A binder for this site on the NlpC/P60 domain-containing protein from Candidatus Vogelbacteria has a mixed surface to cover. Nonpolar side chains lie along an extended loop and the neighbouring helices, interspersed with lysines and backbone groups that need either water or a polar partner.

Target sequence: MAKIKTKKLKVKPLTLDTLLTVVEKSVGTKMFQTIYAEVDGQKKDITRAGDLSCAFFVSGVLSMFGLVDRLHSTVTGTVKALEIAGWKKTKNLEPGAVIVWGPSVDGSFTHDHLGFYLGAEEAVSNIWQKHVPGKHYYTFAKTGSGKYRPILAIYRHSKLK

Starting 65-residue minibinder: DKFEKKAMKIFQEYWKLVKKNEVNEEVYKSFEQLKLKVAKSGNKDLDLLATIFFWLIAKKYEENQ

Modelled complex:
Amino acid sequence: MAKIKTKKLKVKPLTLDTLLTVVEKSVGTKMFQTIYAEVDGQKKDITRAGDLSCAFFVSGVLSMFGLVDRLHSTVTGTVKALEIAGWKKTKNLEPGAVIVWGPSVDGSFTHDHLGFYLGAEEAVSNIWQKHVPGKHYYTFAKTGSGKYRPILAIYRHSKLK
Amino acid sequence: DKFEKKAMKIFQEYWKLVKKNEVNEEVYKSFEQLKLKVAKSGNKDLDLLATIFFWLIAKKYEENQ
Repeated sequence: MAKIKTKKLKVKPLTLDTLLTVVEKSVGTKMFQTIYAEVDGQKKDITRAGDLSCAFFVSGVLSMFGLVDRLHSTVTGTVKALEIAGWKKTKNLEPGAVIVWGPSVDGSFTHDHLGFYLGAEEAVSNIWQKHVPGKHYYTFAKTGSGKYRPILAIYRHSKLK
Repeated sequence: DKFEKKAMKIFQEYWKLVKKNEVNEEVYKSFEQLKLKVAKSGNKDLDLLATIFFWLIAKKYEENQ
């Protein structure tokens, strides 16, 4: 009696869905909180205990997916790296987009910031108070609030479909 | 904890297979079972790592098709 061979399993990884899952799972993680490097021959925490972690979070996740070249410690450096890696500026917010925020309207947050858009007006970025990624309203607060952070740029990558 | 240390050793073995481009269906299915155990463990950081690594395993398996 001839046996029928088992059909080979076919797998096609879904990069966008997996990225969004990783971003969701990263909420509260301390994985991006401290990065040690040798600076002038000395061991040093180059995240400043999470002060620079928004760029490390975004570039850390994206580098694991091959969507950016490496870890970056600054917003400016990360944005340049995104553009080199084929990310395009867009006006549309879609899940998996990278958001660049400006300072809050009331000045309580004075630096540009990076995070991922999840959809449904939610984003994940490193929360300065806790120094870990957190899920929050995509502009932090509603228009008209002092805590509102304007969106300066939105980036998407064609591999995230 | 003991589960975390055991899982990390297993991740290292799978990483060797990824680097050698030796990810076959048996490897894929075996890692899938580990991922399910990690998800049930409640260890969030380990589950995050397992999710990323499973994506790499799946990519390597697809490339070998």

Every structure and outcome here was computed, and binding was never measured. In the starting model, binder helix 3 ran from target Thr29 and Met31, past Val22 and Lys25, to the loop bearing Leu9, Val11 and Pro13, where helix 2 also made contact. A script chose each round's substitutions and applied them to the running best.

## Round 1: positions 44 and 49

Lys44→Glu with Leu49→Lys ranked about level with the start and was not kept. On binder helix 3, Lys44 had only grazed target Val27, and Leu49 had no consistent partner. There may have been little to lose, although the variant could not be placed reliably on the target.

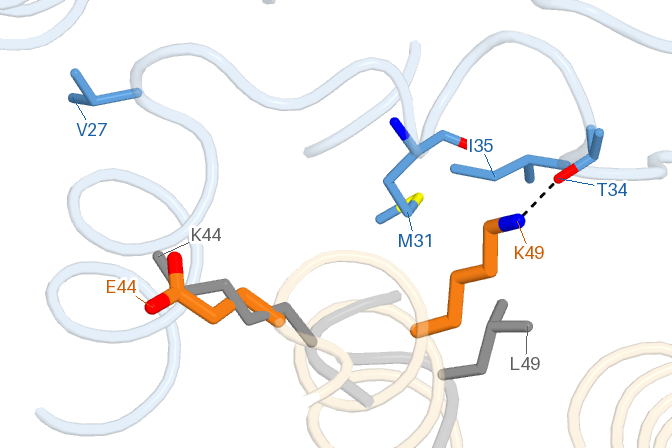
Leu49→Lys and Lys44→Glu, with old side chains gray, new ones orange, and target Val27, Met31, Thr34 and Ile35 blue. Only one of the repeated predictions is pictured each time, with dashes for its possible hydrogen bonds; some don't hold up in repeat predictions, and the text doesn't count them.

## Round 2: positions 55 and 59

Trp55→Asp and Lys59→Phe, both on helix 3, gave a poorer predicted binder. The tryptophan had rested against target Thr18 and Phe65, and the lysine against Pro13. The new binding mode was uncertain, but trading a broad ring for a small charged group plausibly sacrificed nonpolar contact.

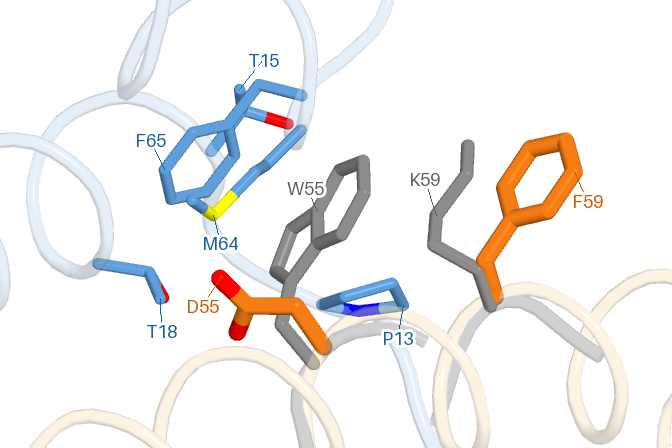
Trp55→Asp and Lys59→Phe overlaid on the earlier pose, with target Pro13, Thr18 and Phe65.

## Round 3: positions 58 and 65

With Ala58→Tyr and Gln65→Ala, the design ranked lower. Ala58 on helix 3 had sat against target Pro13, while the terminal Gln65 skimmed target Lys8 and Leu9. Tyrosine may have been too bulky for that fit, though no dependable geometry emerged to show it.

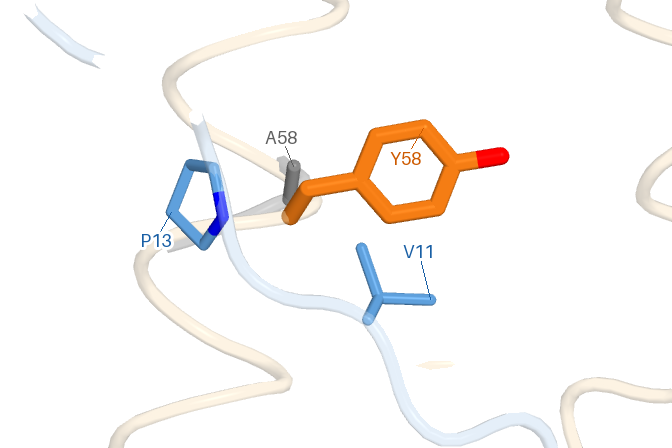
Ala58→Tyr beside target Val11 and Pro13.

## Round 4: positions 28 and 48

Pairing Tyr28→Asn with Leu48→Phe was predicted to be damaging. Tyr28 on helix 2 had covered target Leu9 and Val11, and Leu48 on helix 3 had nestled among target Val22, Lys25, Ser26, Thr29 and Met31. With the variant's placement unresolved, lost nonpolar surface at 28 and crowding at 48 were both possible causes.

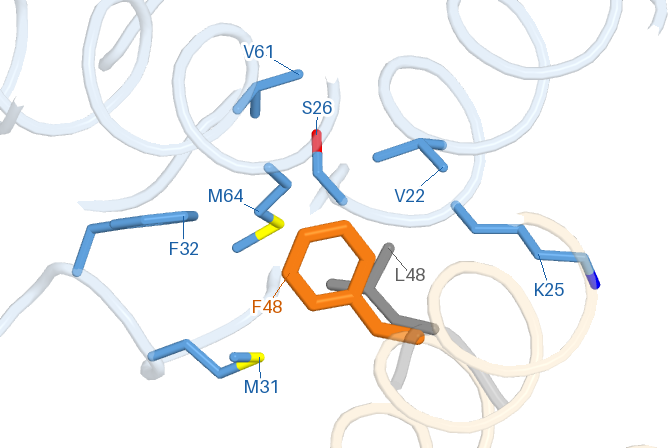
Leu48→Phe with target Val22, Lys25, Ser26 and Met31.

## Round 5: positions 52 and 65

Ile52→Thr plus Gln65→Arg ranked below the running best. Ile52, midway along helix 3, had bridged target Val22 and Met64, whereas binder Gln65 was peripheral. A smaller, more polar threonine probably suited that greasy patch less well, but the model settled on no clear arrangement.

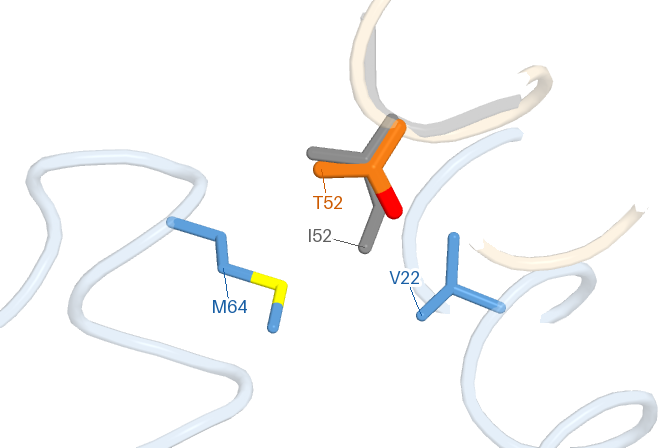
Ile52→Thr near target Val22 and Met64.

## Round 6: positions 52 and 62

Ile52→Lys and Glu62→Asn also made a poorer predicted binder, so the start remained the running best. A charge replaced the side chain facing target Val22 and Met64, and a shorter residue replaced the helix 3 glutamate touching target Pro13. Burying lysine is costly, a likely explanation that the uncertain complex could not confirm.

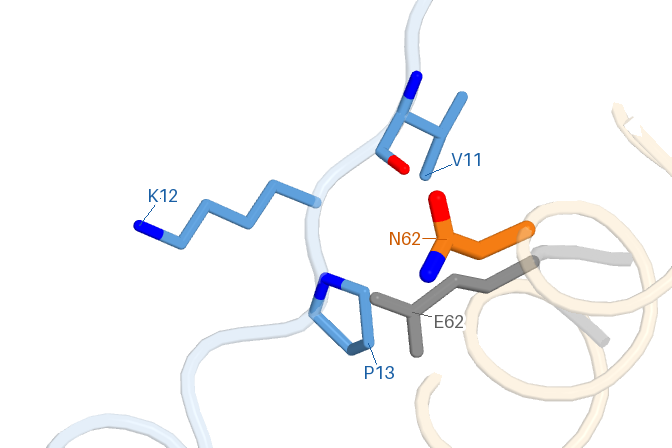
Glu62→Asn with target Val11, Lys12 and Pro13.

## Round 7: positions 28 and 39

Tyr28→Phe with Ala39→Lys ranked far higher, and both helix 2 substitutions were carried forward. Phe28 still lay against target Leu9 and Val11, while neither residue at 39 engaged the target consistently. Removing the hydroxyl may have matched the ring better to its hydrocarbon neighbours. Farther away, binder Asp45 gained packing against target Thr29 and a hydrogen bond to the Lys30 backbone, and binder Thr51 formed a hydrogen bond to target Lys25.

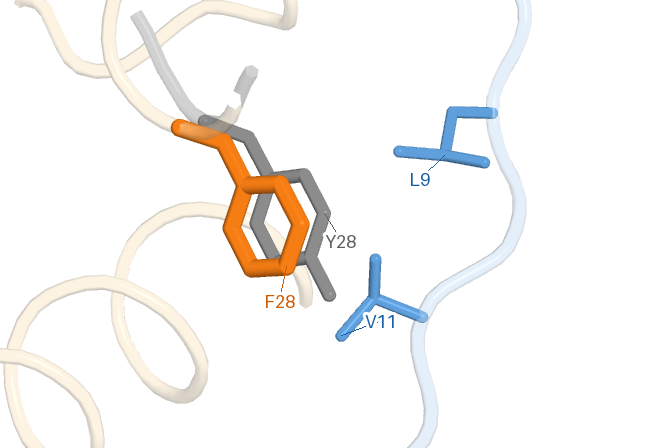
Tyr28→Phe beside target Leu9 and Val11.

## Round 8: positions 35 and 48

Lys35→Leu and Leu48→Val were predicted to be tolerated, leaving the running best unchanged. Leu35 removed a helix 2 positive charge near target Lys25, but Val48 reached only Lys25 and Met31 of leucine's former partners. Binder Ile52 lost target Met31, while binder Asp45 bonded to that residue's backbone and binder Thr51 met target Val22. Gains and losses may have cancelled.

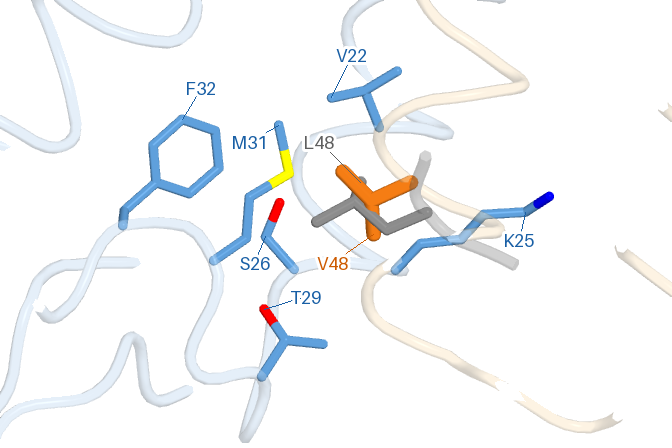
Leu48→Val with target Val22, Lys25, Ser26, Thr29 and Met31.

## Round 9: positions 28 and 62

After Phe28→Leu and Glu62→Val, the ranking hardly moved, and neither was retained. Leu28 scarcely reached target Leu9 and Val11, and binder Ala58 lost target Pro13. Val62, however, touched Val11 as well as Pro13, perhaps restoring nonpolar cover from another direction.

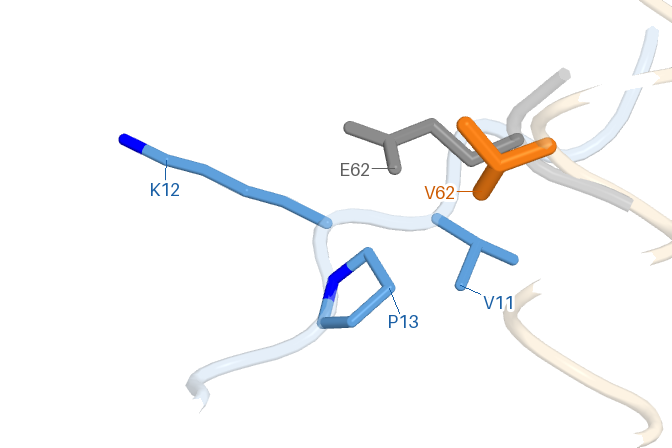
Glu62→Val with target Val11, Lys12 and Pro13.

## Round 10: positions 25 and 48

Glu25→Pro together with Leu48→Phe was predicted to be severely damaging. Glu25 on helix 2 had leaned on target Leu9 and hydrogen-bonded to its backbone, a bond proline's side chain cannot make. Phenylalanine may also have overfilled the space around target Val22 and Met31. No trustworthy complex was available to separate these ideas.

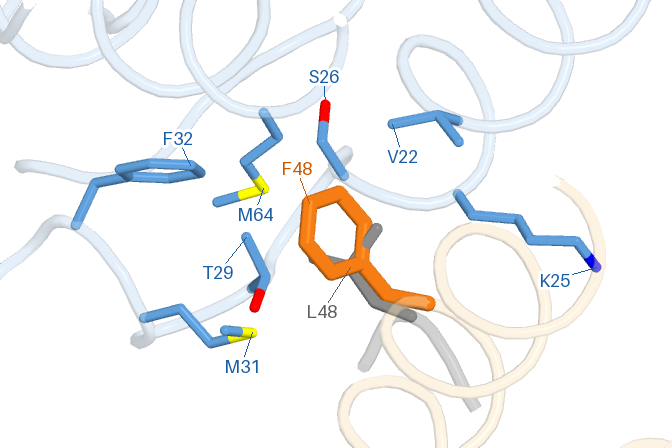
Leu48→Phe among target Val22, Lys25, Thr29 and Met31.

## Round 11: positions 25 and 58

The variant carrying Glu25→Trp and Ala58→Lys ranked far lower. It gave up the glutamate bonded to the target Leu9 backbone and put a long, charged chain where a methyl group had met target Pro13. Either could have disturbed the fit along this loop, and the variant's position was poorly defined.

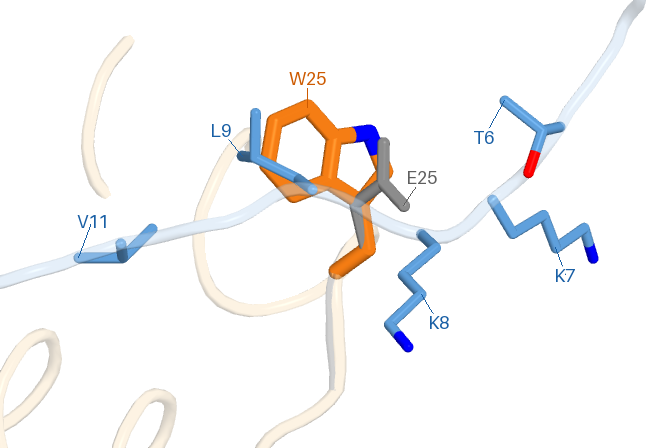
Glu25→Trp superimposed on the earlier pose, near target Lys7, Lys8, Leu9 and Val11.

## Round 12: positions 39 and 43

Lys39→Ala with Asn43→His ranked essentially the same and was not adopted. Neither position 39 nor loop position 43 held a lasting target contact before or after. Restoring alanine at no evident cost suggested that Phe28 drove the round 7 gain, although His43 kept this from being a clean test.

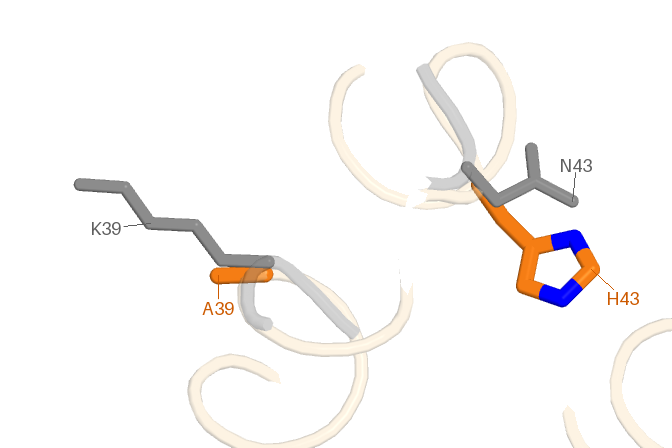
Lys39→Ala and Asn43→His, with no target residue near enough to draw.

## Round 13: positions 58 and 61

Ala58→Met and Tyr61→Leu produced a much poorer predicted binder. Tyr61, late in helix 3, had both covered target Leu9 and Val11 and hydrogen-bonded to the Leu9 backbone. Leucine lacks the ring and the hydroxyl, and methionine may have crowded target Pro13. The new contacts could not be assigned with confidence.

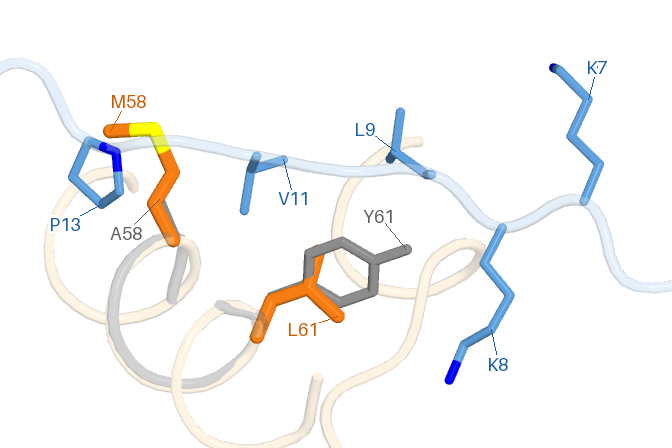
Tyr61→Leu and Ala58→Met with target Leu9, Val11 and Pro13.

## Round 14: positions 49 and 56

Leu49→Gln and Leu56→Phe, both on helix 3, were predicted to be strongly advantageous and entered the running best. Leu56 had only brushed target Met64, whereas Phe56 packed against it, and aromatic rings generally pair well with methionine. Gln49 preserved the contact with target Met31 that Leu49 had by then acquired, while offering a more water-compatible tip. Binder Gln65 also gained a hydrogen bond to the target Val11 backbone. Either substitution, or both, could have produced the gain.

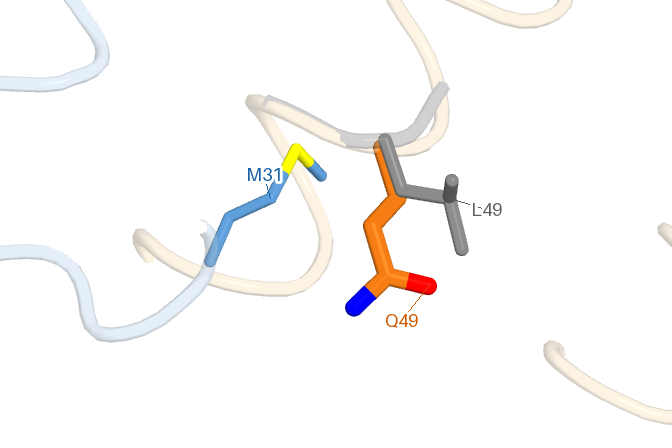
Leu49→Gln beside target Met31.

## Round 15: positions 48 and 62

With Leu48→Lys and Glu62→Lys, the design ranked far below the running best. Leu48 had been surrounded by target residues including Val22, Lys25 and Met31, and Glu62 had touched target Pro13. No convincing placement was found, but burying a charge and adding positive charge near the target's lysines were both plausible penalties.

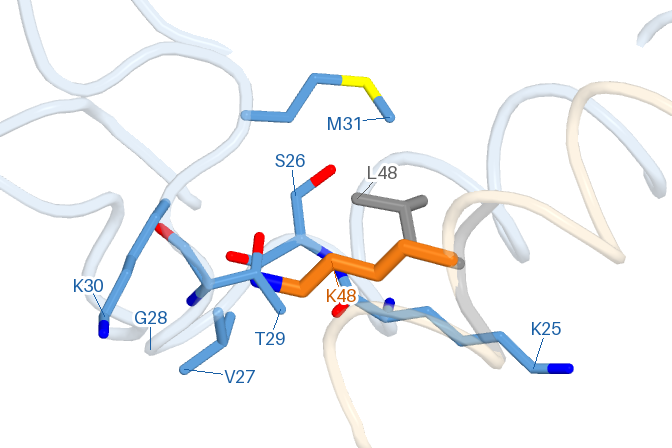
Leu48→Lys laid onto the earlier pose, with target Lys25, Ser26, Thr29 and Met31.

## Round 16: positions 29 and 45

Lys29→Leu plus Asp45→Glu gave a comparable predicted binder, which did not replace the running best. Binder position 29, on helix 2, stayed at the fringe of target Leu9. Early in helix 3, Glu45 kept the contact with target Thr29 and the bond to the Lys30 backbone, and added packing against Lys30, while binder Leu48 lost target Ser26. Either acid apparently served here.

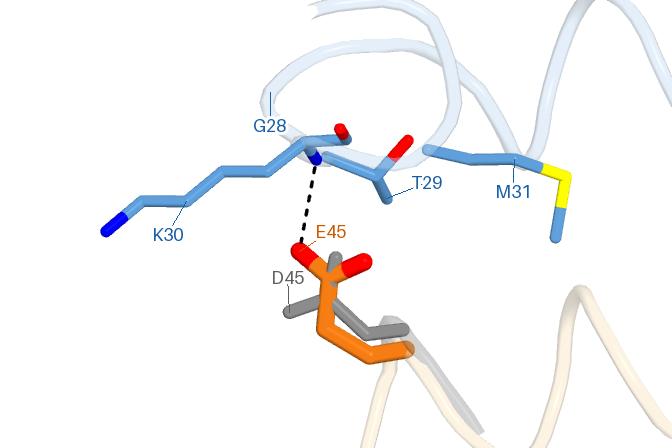
Asp45→Glu with target Thr29, Lys30 and Met31.

## Round 17: positions 45 and 61

Asp45→Phe combined with Tyr61→Lys was predicted to be highly damaging. The original side chains had hydrogen-bonded to the target backbone at Lys30 and Leu9, at opposite ends of the interface. Removing both, along with the tyrosine ring, may explain why no well-defined complex emerged.

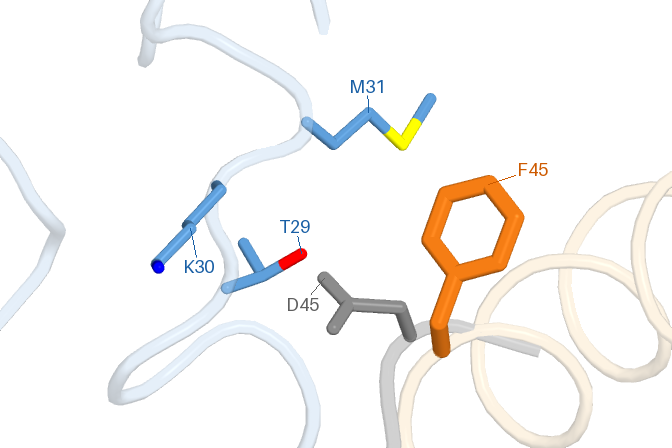
Asp45→Phe near target Thr29, Lys30 and Met31.

## Round 18: positions 56 and 58

Phe56→Leu and Ala58→Tyr ranked lower. Leu56 no longer held target Met64, and Tyr58 met target Val11 instead of Pro13. Binder Gln49 also lost target Met31, and binder Lys35 was no longer close to target Lys25. The result fitted a preference for a ring at 56 and a small residue at 58, without isolating either.

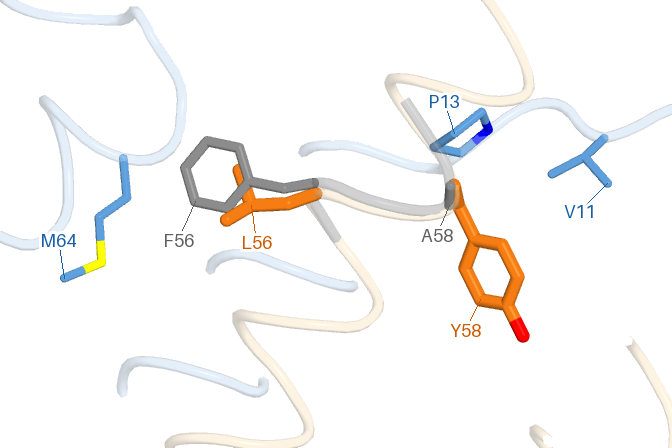
Ala58→Tyr and Phe56→Leu with target Val11, Pro13 and Met64.

## Round 19: positions 28 and 61

Phe28→Tyr with Tyr61→His yielded a far poorer predicted binder. Both new rings touched target Val11 but lost Leu9, and the hydrogen bond from position 61 disappeared, perhaps because histidine is shorter. A new contact between binder Glu25 and target Lys8 evidently did not compensate.

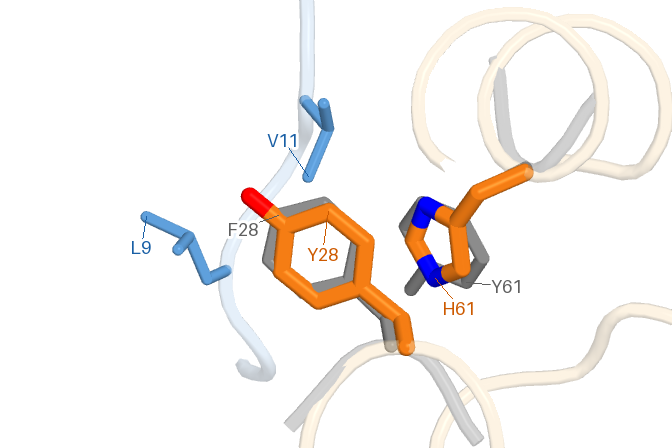
Tyr61→His and Phe28→Tyr beside target Leu9 and Val11.

## The resulting design

The overall best came from round 14 and carried Tyr28→Phe, Ala39→Lys, Leu49→Gln and Leu56→Phe. It ranked far higher than the start, and its interface was predicted with confidence.

Final sequence: DKFEKKAMKIFQEYWKLVKKNEVNEEVFKSFEQLKLKVKKSGNKDLDLQATIFFWFIAKKYEENQ

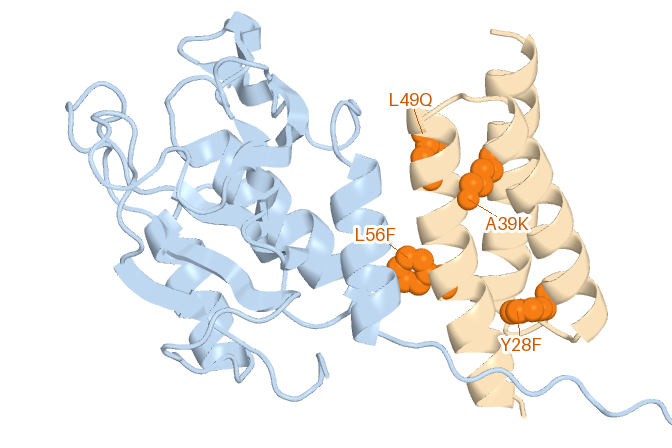
The whole final complex, with the target pale blue, the binder pale orange and side chains that differ from the start as orange spheres.

## What the predictions favored

Because substitutions came in pairs, preferences at single positions are inferences. The predictions favored a nonpolar stripe along binder helix 3: Leu48 and Ile52 against target Val22 and Met31, Trp55 over target Thr18 and Phe65, and a small Ala58 against target Pro13. Phe56 on target Met64 and Gln49 on target Met31 were favored together. Over target Leu9 and Val11, the best design used the rings of Phe28 and Tyr61, though leucine at 28 was tolerated alongside valine at 62.

Polar binder groups framed this stripe. Glu25, Tyr61 and Gln65 hydrogen-bonded to the target backbone at one end, an acid at 45 did so at the other, and Asp47 and Thr51 met target Lys25 with a salt bridge and a hydrogen bond, respectively.

The predictions argued against variants with a charge at binder position 48, 52 or 55, threonine at 52, phenylalanine at 48, asparagine at 28 or a large residue at 58. They also disfavored every variant that replaced Glu25 or Tyr61, the side chains bonded to the backbone of target Leu9.